# Interface edits in a minibinder against a DUF3024 protein

An isoleucine on a helix of the target, a DUF3024 domain-containing protein from Actinomycetota, forms a hydrophobic meeting point for both helices of a 65-residue minibinder. All structures and binding outcomes described here are computed, and none is an experimental measurement.

Target sequence: MPVPPERLKERIAYIVNHHGTQHRPRLEEVTITWRGSFGYLIAWDGFLPGMNEQIKLCRIEYLGDDEEWGFAIYDPATETYVPSQLTTGRDTGHPTEAFDTAAIIHLADYTA

Starting binder sequence: MIEFDLSDPVERRVHNAIRFYLILLREEESGAFEGSEEGEELLRFAKELLERDLEAYRESKAARQ

Predicted starting complex, target first:
């Protein structure tokens, strides 16, 4: 199973955070926790200072291609990640597309 | 009670498609998609995905060894 290089992890984390906070400016930050080939996208709500609420979004999977990652949406009812398709109709895509799909589901209150 | 065999790729896709659709239905029922064309389009897409995966499952069972 391929593991993303450290330079790629840093680049993807920067791009996702920039993209996420630009499109959802009420968010304090979007972070990625890396575990092997997987990256776990988490949004951080800055609405309540001193009470950092995390919002689990989705999991991306590095497949050996910097531009095409696997996607699984976070299901809070079961606390699991469910392989899913992006809004593009594909099983794989860029991590910003993964963020966008998950934001429709988990960040609906943050569109204003 | 029917449980899907998650080691079978066809059954795993149906299982995952059902769960994805249920996640979106809960968001719709809670009102999260109210006024959201993106949310409603995603819900429609998830239903279409489930229907396609169910058809593949039926075909897989019809071809059973």
């Amino acid at each position: 199973m391929p593991v993303p290089p450290e330079r790629l992890k840093e680049r993807i984390a920067y791009i996702v955070n920039h993209h996420g906070t630009q499109h959802r400016p009420r968010l304090e930050e979007v972070t990625i926790t890396w575990r092997g080939s997987f990256g776990y996208l988490i949004a951080w709500d800055g609405f309540l200072p001193g009470m950092n609420e995390q919002i689990k979004l989705c999991r991306i999977e590095y497949l050996g291609d910097d531009e095409e990652w696997g996607f699984a949406i976070y299901d809070p009812a079961t606390e699991t990640y469910v392989p899913s398709q992006l809004t593009t109709g594909r099983d794989t895509g860029h991590p910003t597309e993964a963020f966008d799909t998950a934001a429709i589901i988990h960040l609906a209150d943050y569109t204003a | 009670m029917i449980e899907f065999d998650l080691s079978d790729p066809v059954e795993r896709r149906v299982h995952n498609a059902i769960r994805f659709y249920l996640i979106l239905l809960r968001e719709e029922e809670s009102g999260a998609f109210e006024g959201s064309e993106e949310g409603e389009e995603l819900l429609r897409f998830a239903k279409e995905l489930l229907e396609r995966d169910l058809e593949a499952y039926r075909e897989s069972k019809a071809a059973r060894q």

That isoleucine is target I105, contacted by binder L24 and E27 on helix 1 and L42 on helix 2. Helix 1 also lies across target strand residues between I73 and P83, while helix 2 meets the loop that follows them. Each design is compared with its parent, the best design up to that point.

## F20T

Against the parent, the F20T variant loses on predicted affinity. Binder F20, on helix 1, rests against target I73 and S84, whereas the variant cannot be placed reliably on the target. Threonine is probably too short to fill the space of the ring, and its branched side chain is less suited to a helix. F20 is retained.

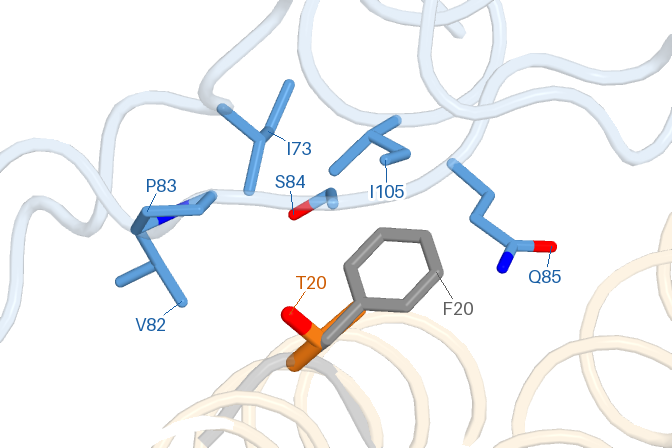
F20T overlaid on the parent's pose near target I73 and S84, with the old side chain in gray, the new one in orange and target residues in blue. Dashes in these pictures mark polar contacts in a single prediction; the discussion ignores those that don't recur across predictions.

## E27L/E38F

Within the binding region, E27L/E38F is predicted to disfavor binding. In the parent, E27 on helix 1 touches target I105, and E38 on helix 2 touches target I104. Hydrophobic replacements look like a natural match for isoleucines, yet the variant has no dependable bound pose. The contacts do not explain the loss or assign it to either edit, and both are dropped.

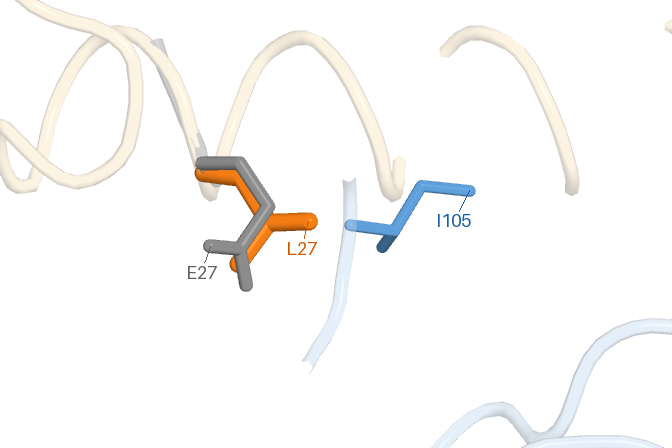
E27L overlaid on the parent's pose beside target I105.

## F20Y/L49Q

The prediction for F20Y/L49Q is that binding is up. Binder Y20 keeps the ring contacts with target I73 and S84, adds packing against Q85 and forms a hydrogen bond to the Q85 backbone. On helix 2, Q49 lies against target Q85 as the leucine did. Tyrosine plausibly helps by pairing a polar backbone group without giving up aromatic packing, although this design does not separate the edits. Both are carried forward.

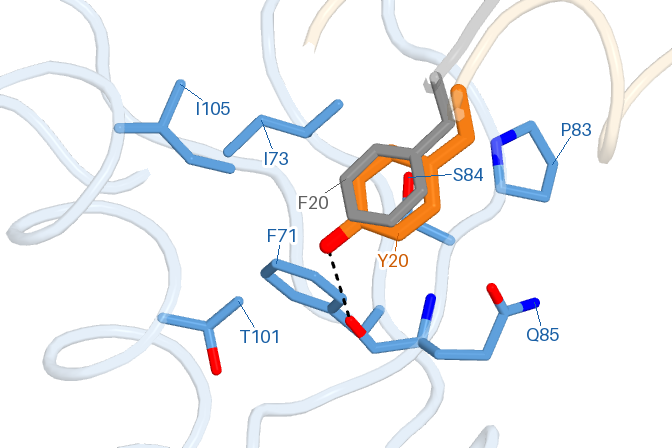
F20Y among target residues including I73, S84 and Q85.

## F45Q

The single edit F45Q is computed to stabilize binding. Binder F45, on helix 2, lies over target T87, T88 and G89, while Q45 instead makes a hydrogen bond to the backbone of target L86. A loop of threonines and glycine offers limited hydrophobic surface, so an amide that engages its main chain may suit it better than a ring. This design becomes the parent.

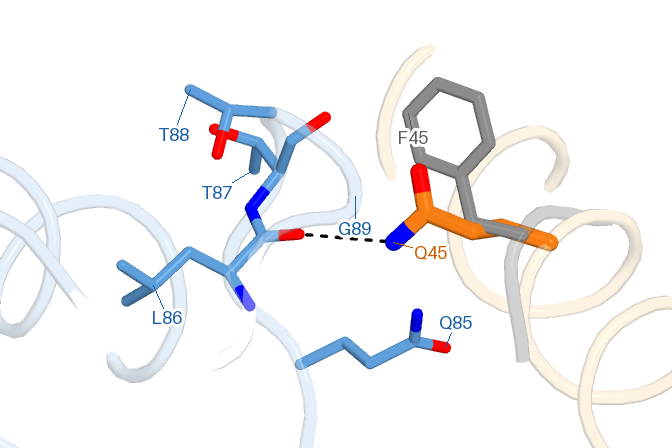
F45Q beside the target loop from Q85 to G89.

## R19Q/Y20V

Introduced into the binder, R19Q/Y20V severely compromises predicted affinity. In this parent, R19 on helix 1 forms a salt bridge with target D75, hydrogen-bonds to T78 and T80, and leans on V82. Its neighbor Y20 covers target I73 and S84 and bonds to the Q85 backbone. No reliable complex emerges for the variant, probably because a charge and a ring are removed together from the middle of the interface. Neither edit is kept.

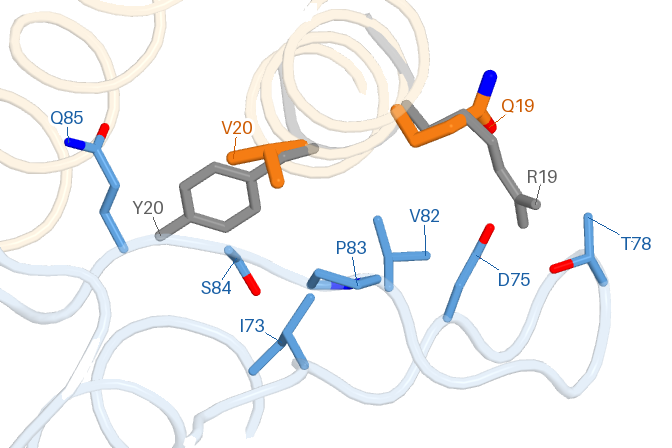
R19Q/Y20V overlaid on the parent's pose near target I73, D75, T78 and Q85.

## N16D/E27Y/E41A

The N16D/E27Y/E41A variant beats the parent on predicted affinity. Binder Y27 maintains the contact with target I105 and gains a hydrogen bond to H106. On the same helix, D16 sits against target P83 as the asparagine did, and position 41 on helix 2 has no lasting target contact before or after. Elsewhere, binder Q45 gains packing and a backbone hydrogen bond at target G89, while binder F33 leaves target I104.

Tyrosine seems well matched to an isoleucine next to a histidine, offering a ring to one and a hydroxyl to the other, but its share of the gain is not isolated. All three edits pass into the new parent.

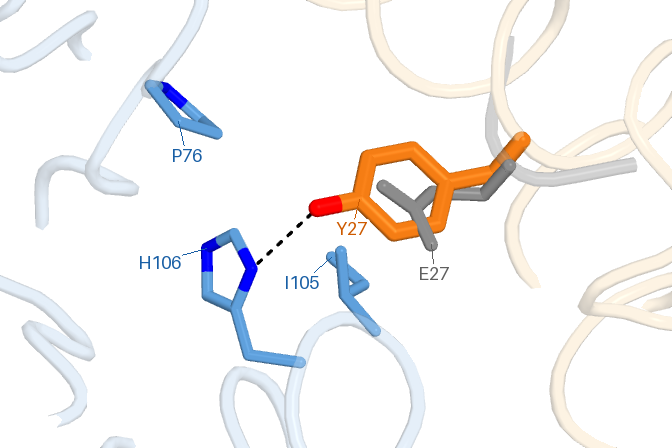
E27Y with target P76, I105 and H106.

## R13T/A46L

R13T/A46L is predicted to disfavor binding strongly. Binder R13, on helix 1, forms a salt bridge with target D91, and A46, on helix 2, only grazes target Q85. The variant's placement on the target is uncertain. Threonine cannot replace the ion pair, and leucine may be too bulky for position 46, so either edit could be responsible. The parent stands.

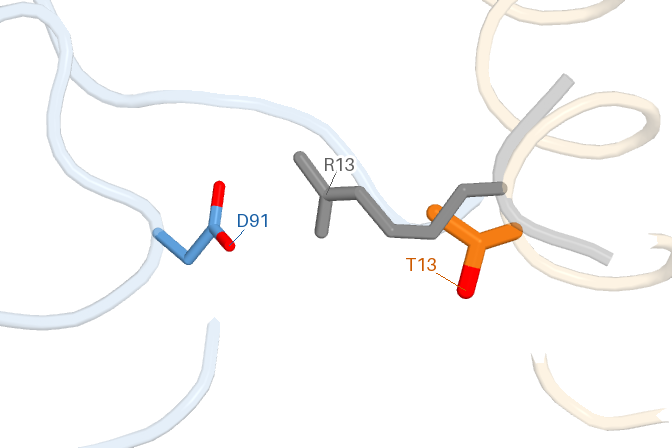
R13T overlaid on the parent's pose near target D91.

## R19Q

For R19Q alone, predicted binding is down. Binder Q19 still rests on target V82 but lacks the hydrogen bond that arginine makes to T80. The longer, positively charged arginine appears better suited to this patch of threonines near target D75. R19 stays.

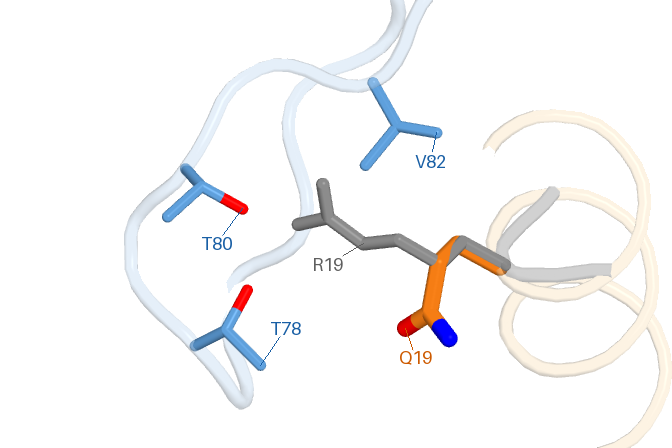
R19Q with target T78, T80 and V82.

## I18V/R19Q/Y20V

The computed verdict on I18V/R19Q/Y20V is a large destabilization of binding. Position 18 on helix 1 makes no persistent target contact with either side chain. Binder Q19 here hydrogen-bonds to target D75, T78 and T80, but V20 reaches only V82 and S84, giving up I73 and Q85. Binder Q45 also loses its hold on target G89. The added polar contacts apparently cannot make up for the missing tyrosine, and the edits are discarded.

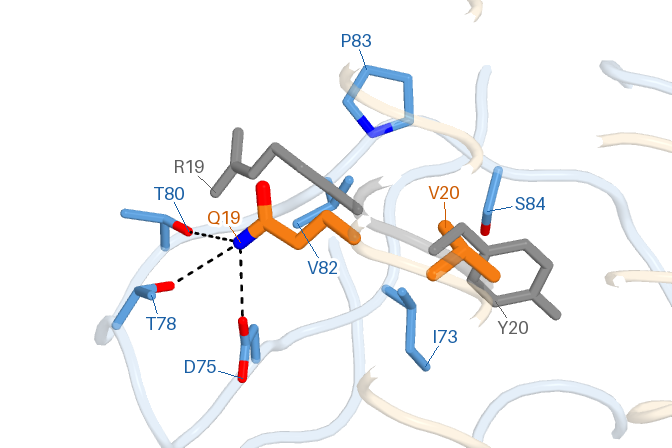
R19Q and Y20V with target I73, D75, T78, T80, V82 and S84.

## R19Q/E55A

With R19Q/E55A in the binder, expected affinity is greatly reduced. Binder Q19 loses the hydrogen bond to target T80 and now only brushes V82. Position 55 on helix 2 has no stable contact with the target in either form. The loss is larger than for R19Q alone, which may reflect a role for E55 within the binder, though the contacts do not establish one. Neither edit is adopted.

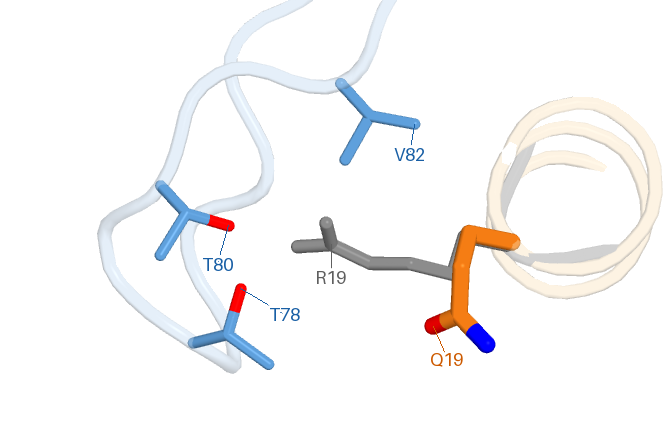
R19Q near target T78, T80 and V82.

## A46M

Against the parent, the A46M variant loses heavily on predicted affinity. Methionine, like alanine, makes only glancing contact with target Q85, but its neighbors on helix 2 change partners. Binder L42 loses target T101, and Q45 trades its packing and hydrogen bond at G89 for contact with T87. A larger side chain may therefore disturb how the helix sits on the loop, which would also fit the design containing A46L. A46 is retained.

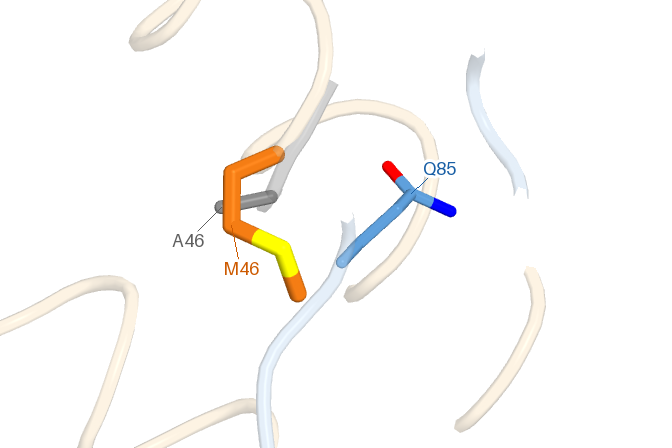
A46M beside target Q85.

## D8H/A32K/K47R

D8H/A32K/K47R has a roughly neutral influence on predicted binding. Binder positions 8, in a loop, and 47, on helix 2, lack sustained target contacts before and after. In the loop between the helices, K32 skims target A108 as alanine did and also comes just within reach of D109. These peripheral positions seem to contribute little, and the parent is unchanged.

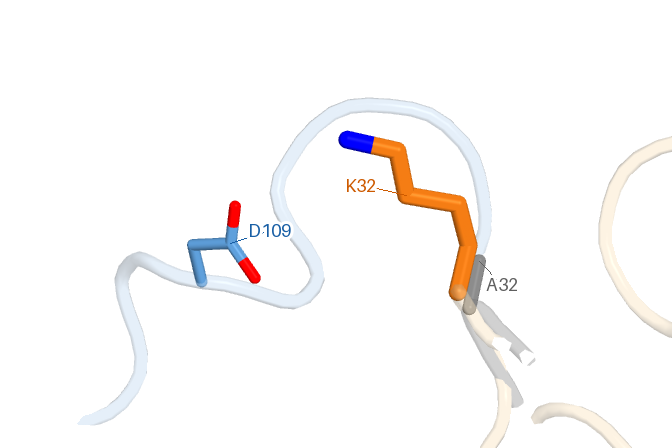
A32K near target D109.

## D16A/Y20V

The prediction for D16A/Y20V is that binding is sharply down. In the parent, D16 meets target P83, and Y20 spans target I73, S84 and Q85. The variant yields no trustworthy pose from which to read new contacts. The result agrees with the other designs containing V20, although a cost from D16A cannot be excluded. Both edits are dropped.

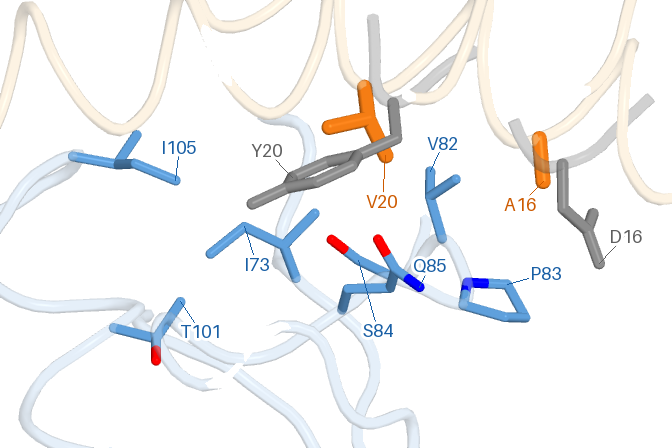
D16A/Y20V with target I73, P83, S84 and Q85.

## R19Q/A32K/A46M

The combination R19Q/A32K/A46M is modelled as strongly destabilizing for binding. Binder K32 now forms a salt bridge with target D109, and M46 makes fuller contact with Q85. However, binder Q19 lacks the bond to target T80, and L42 and Q45 lose target T101 and G89 respectively, as with A46M alone. A new ion pair at the rim seems unable to offset two edits that are each unfavorable separately. None is carried forward.

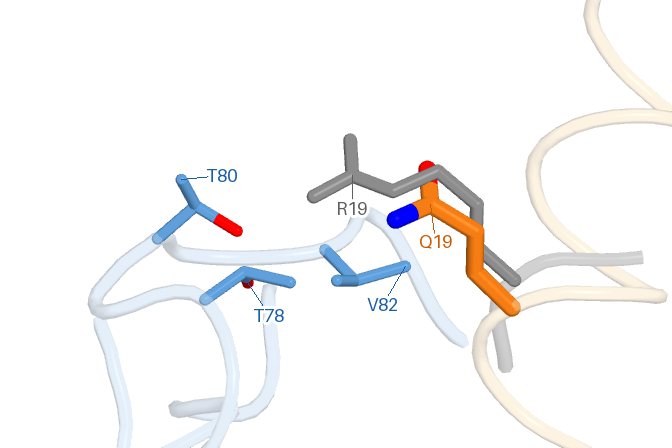
R19Q alongside target T78, T80 and V82.

## L24W/L42V

Introduced into the binder, L24W/L42V gives a much weaker predicted affinity. Binder L24 touches target I105, while W24 extends to T101 and I104 as well and hydrogen-bonds to S84. Binder L42 covers target T87, T101, I104 and I105, of which V42 retains only T87.

The tryptophan thus takes over surface that L42 occupied, and the hydrogen bonds from binder Y27 to target H106 and from binder Q45 to target G89 disappear. Moving bulk from one helix to the other may unsettle both, though the edits are not tested apart. Both leucines stay.

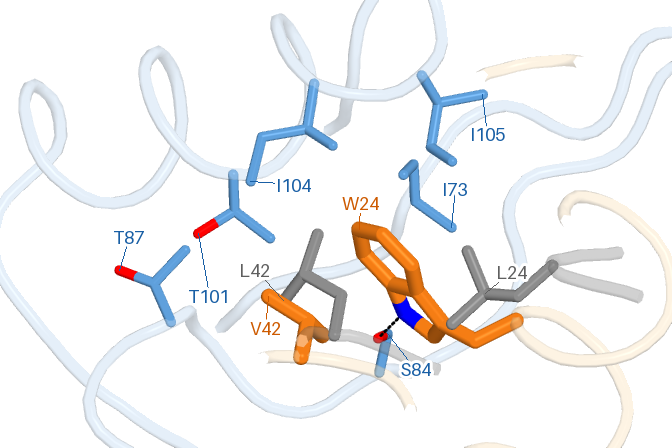
L24W/L42V with target S84, T87, T101, I104 and I105.

## Y20V/L24V/E59R

The Y20V/L24V/E59R variant falls far behind the parent on predicted affinity. Binder V20 keeps only target S84, V24 scarcely reaches I105, and position 59 on helix 2 remains without a regular target partner. Binder L42 also loses target T87 and T101. Although R19 gains a salt bridge to target D75 and a hydrogen bond to T78, the shorter side chains probably leave the center of the interface underfilled. The parent is kept.

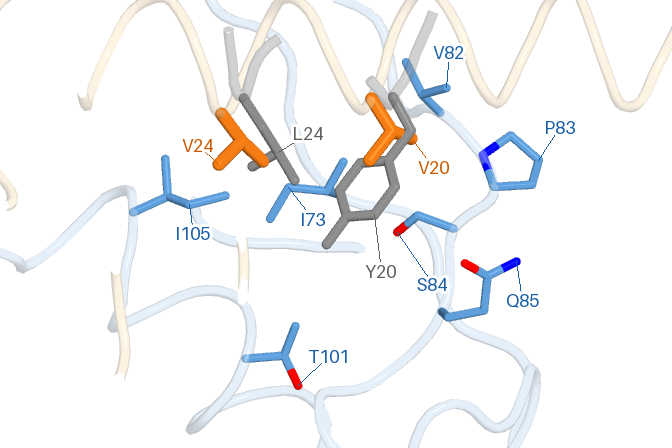
Y20V and L24V with target I73, S84, Q85 and I105.

## D16N/Y20F/Q45F

Within the binding region, D16N/Y20F/Q45F is predicted to disfavor binding by a wide margin. Each edit restores a starting residue. Binder N16 still meets target P83, and F20 retains the packing of tyrosine but not its hydrogen bond to the Q85 backbone. Binder F45 rests on target T87, in place of the glutamine's bonds to the L86 and G89 backbone. Because much of the packing survives, the lost backbone hydrogen bonds are the likeliest shared cause. The reversions are not kept.

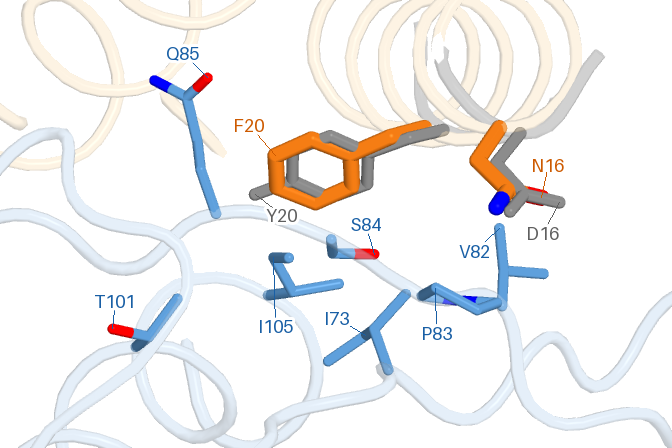
D16N and Y20F with target I73, P83, S84 and Q85.

## R19Q/Y20V on the N16D/E27Y/E41A parent

For R19Q/Y20V on this parent, predicted binding is steeply down. Binder Q19 hydrogen-bonds to target D75, T78 and T80, while V20 touches V82 and S84 but loses I73 and Q85. The result mirrors I18V/R19Q/Y20V, so I18V is not needed for a large loss. Since R19Q alone costs less, the comparison points to removal of the tyrosine as the added penalty. The parent is retained.

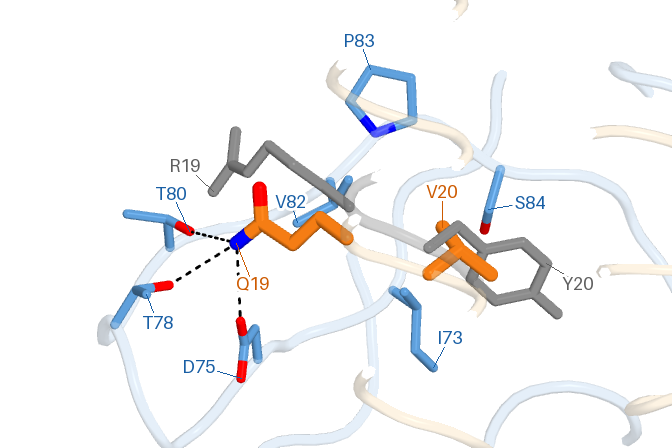
R19Q/Y20V among target I73, D75, T78, T80, V82 and S84.

## The resulting binder and the target's preferences

The best design overall is the one produced by N16D/E27Y/E41A, which differs from the start by N16D/F20Y/E27Y/E41A/F45Q/L49Q. It is predicted to bind far better than the starting binder, and its interface is modelled with confidence.

Final binder sequence: MIEFDLSDPVERRVHDAIRYYLILLRYEESGAFEGSEEGEALLRQAKEQLERDLEAYRESKAARQ

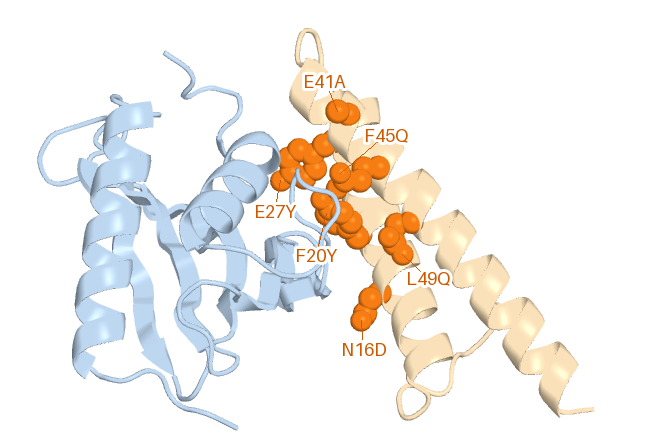
The whole final complex, with the target in pale blue, the binder in pale orange and the side chains that differ from the start as orange spheres.

The predictions favor a binder that combines hydrophobic packing with hydrogen bonds to the backbone of the target loop from Q85 to G89. Binder position 20 is best served by tyrosine, which covers target I73 and S84 and bonds to Q85. Position 45 favors glutamine over phenylalanine, with the amide engaging target L86 and G89. Leucines at binder positions 24 and 42 suit the patch around target I105, and tyrosine at 27 adds a bond to target H106, although its benefit is seen only alongside other edits.

Around this center, the predictions favor arginine at binder position 19, facing target T80 and V82. They are also consistent with keeping the salt bridges from binder R13 to target D91 and from binder R26 to target D75, though R13 is never edited alone and R26 is not edited at all.

The changes to avoid, on these predictions, are small branched residues at binder position 20, glutamine at 19, bulky residues in place of A46, and the pairs L24W/L42V and E27L/E38F. New polar contacts at the rim do not restore predicted binding in designs that give up central packing or bonds to the loop backbone.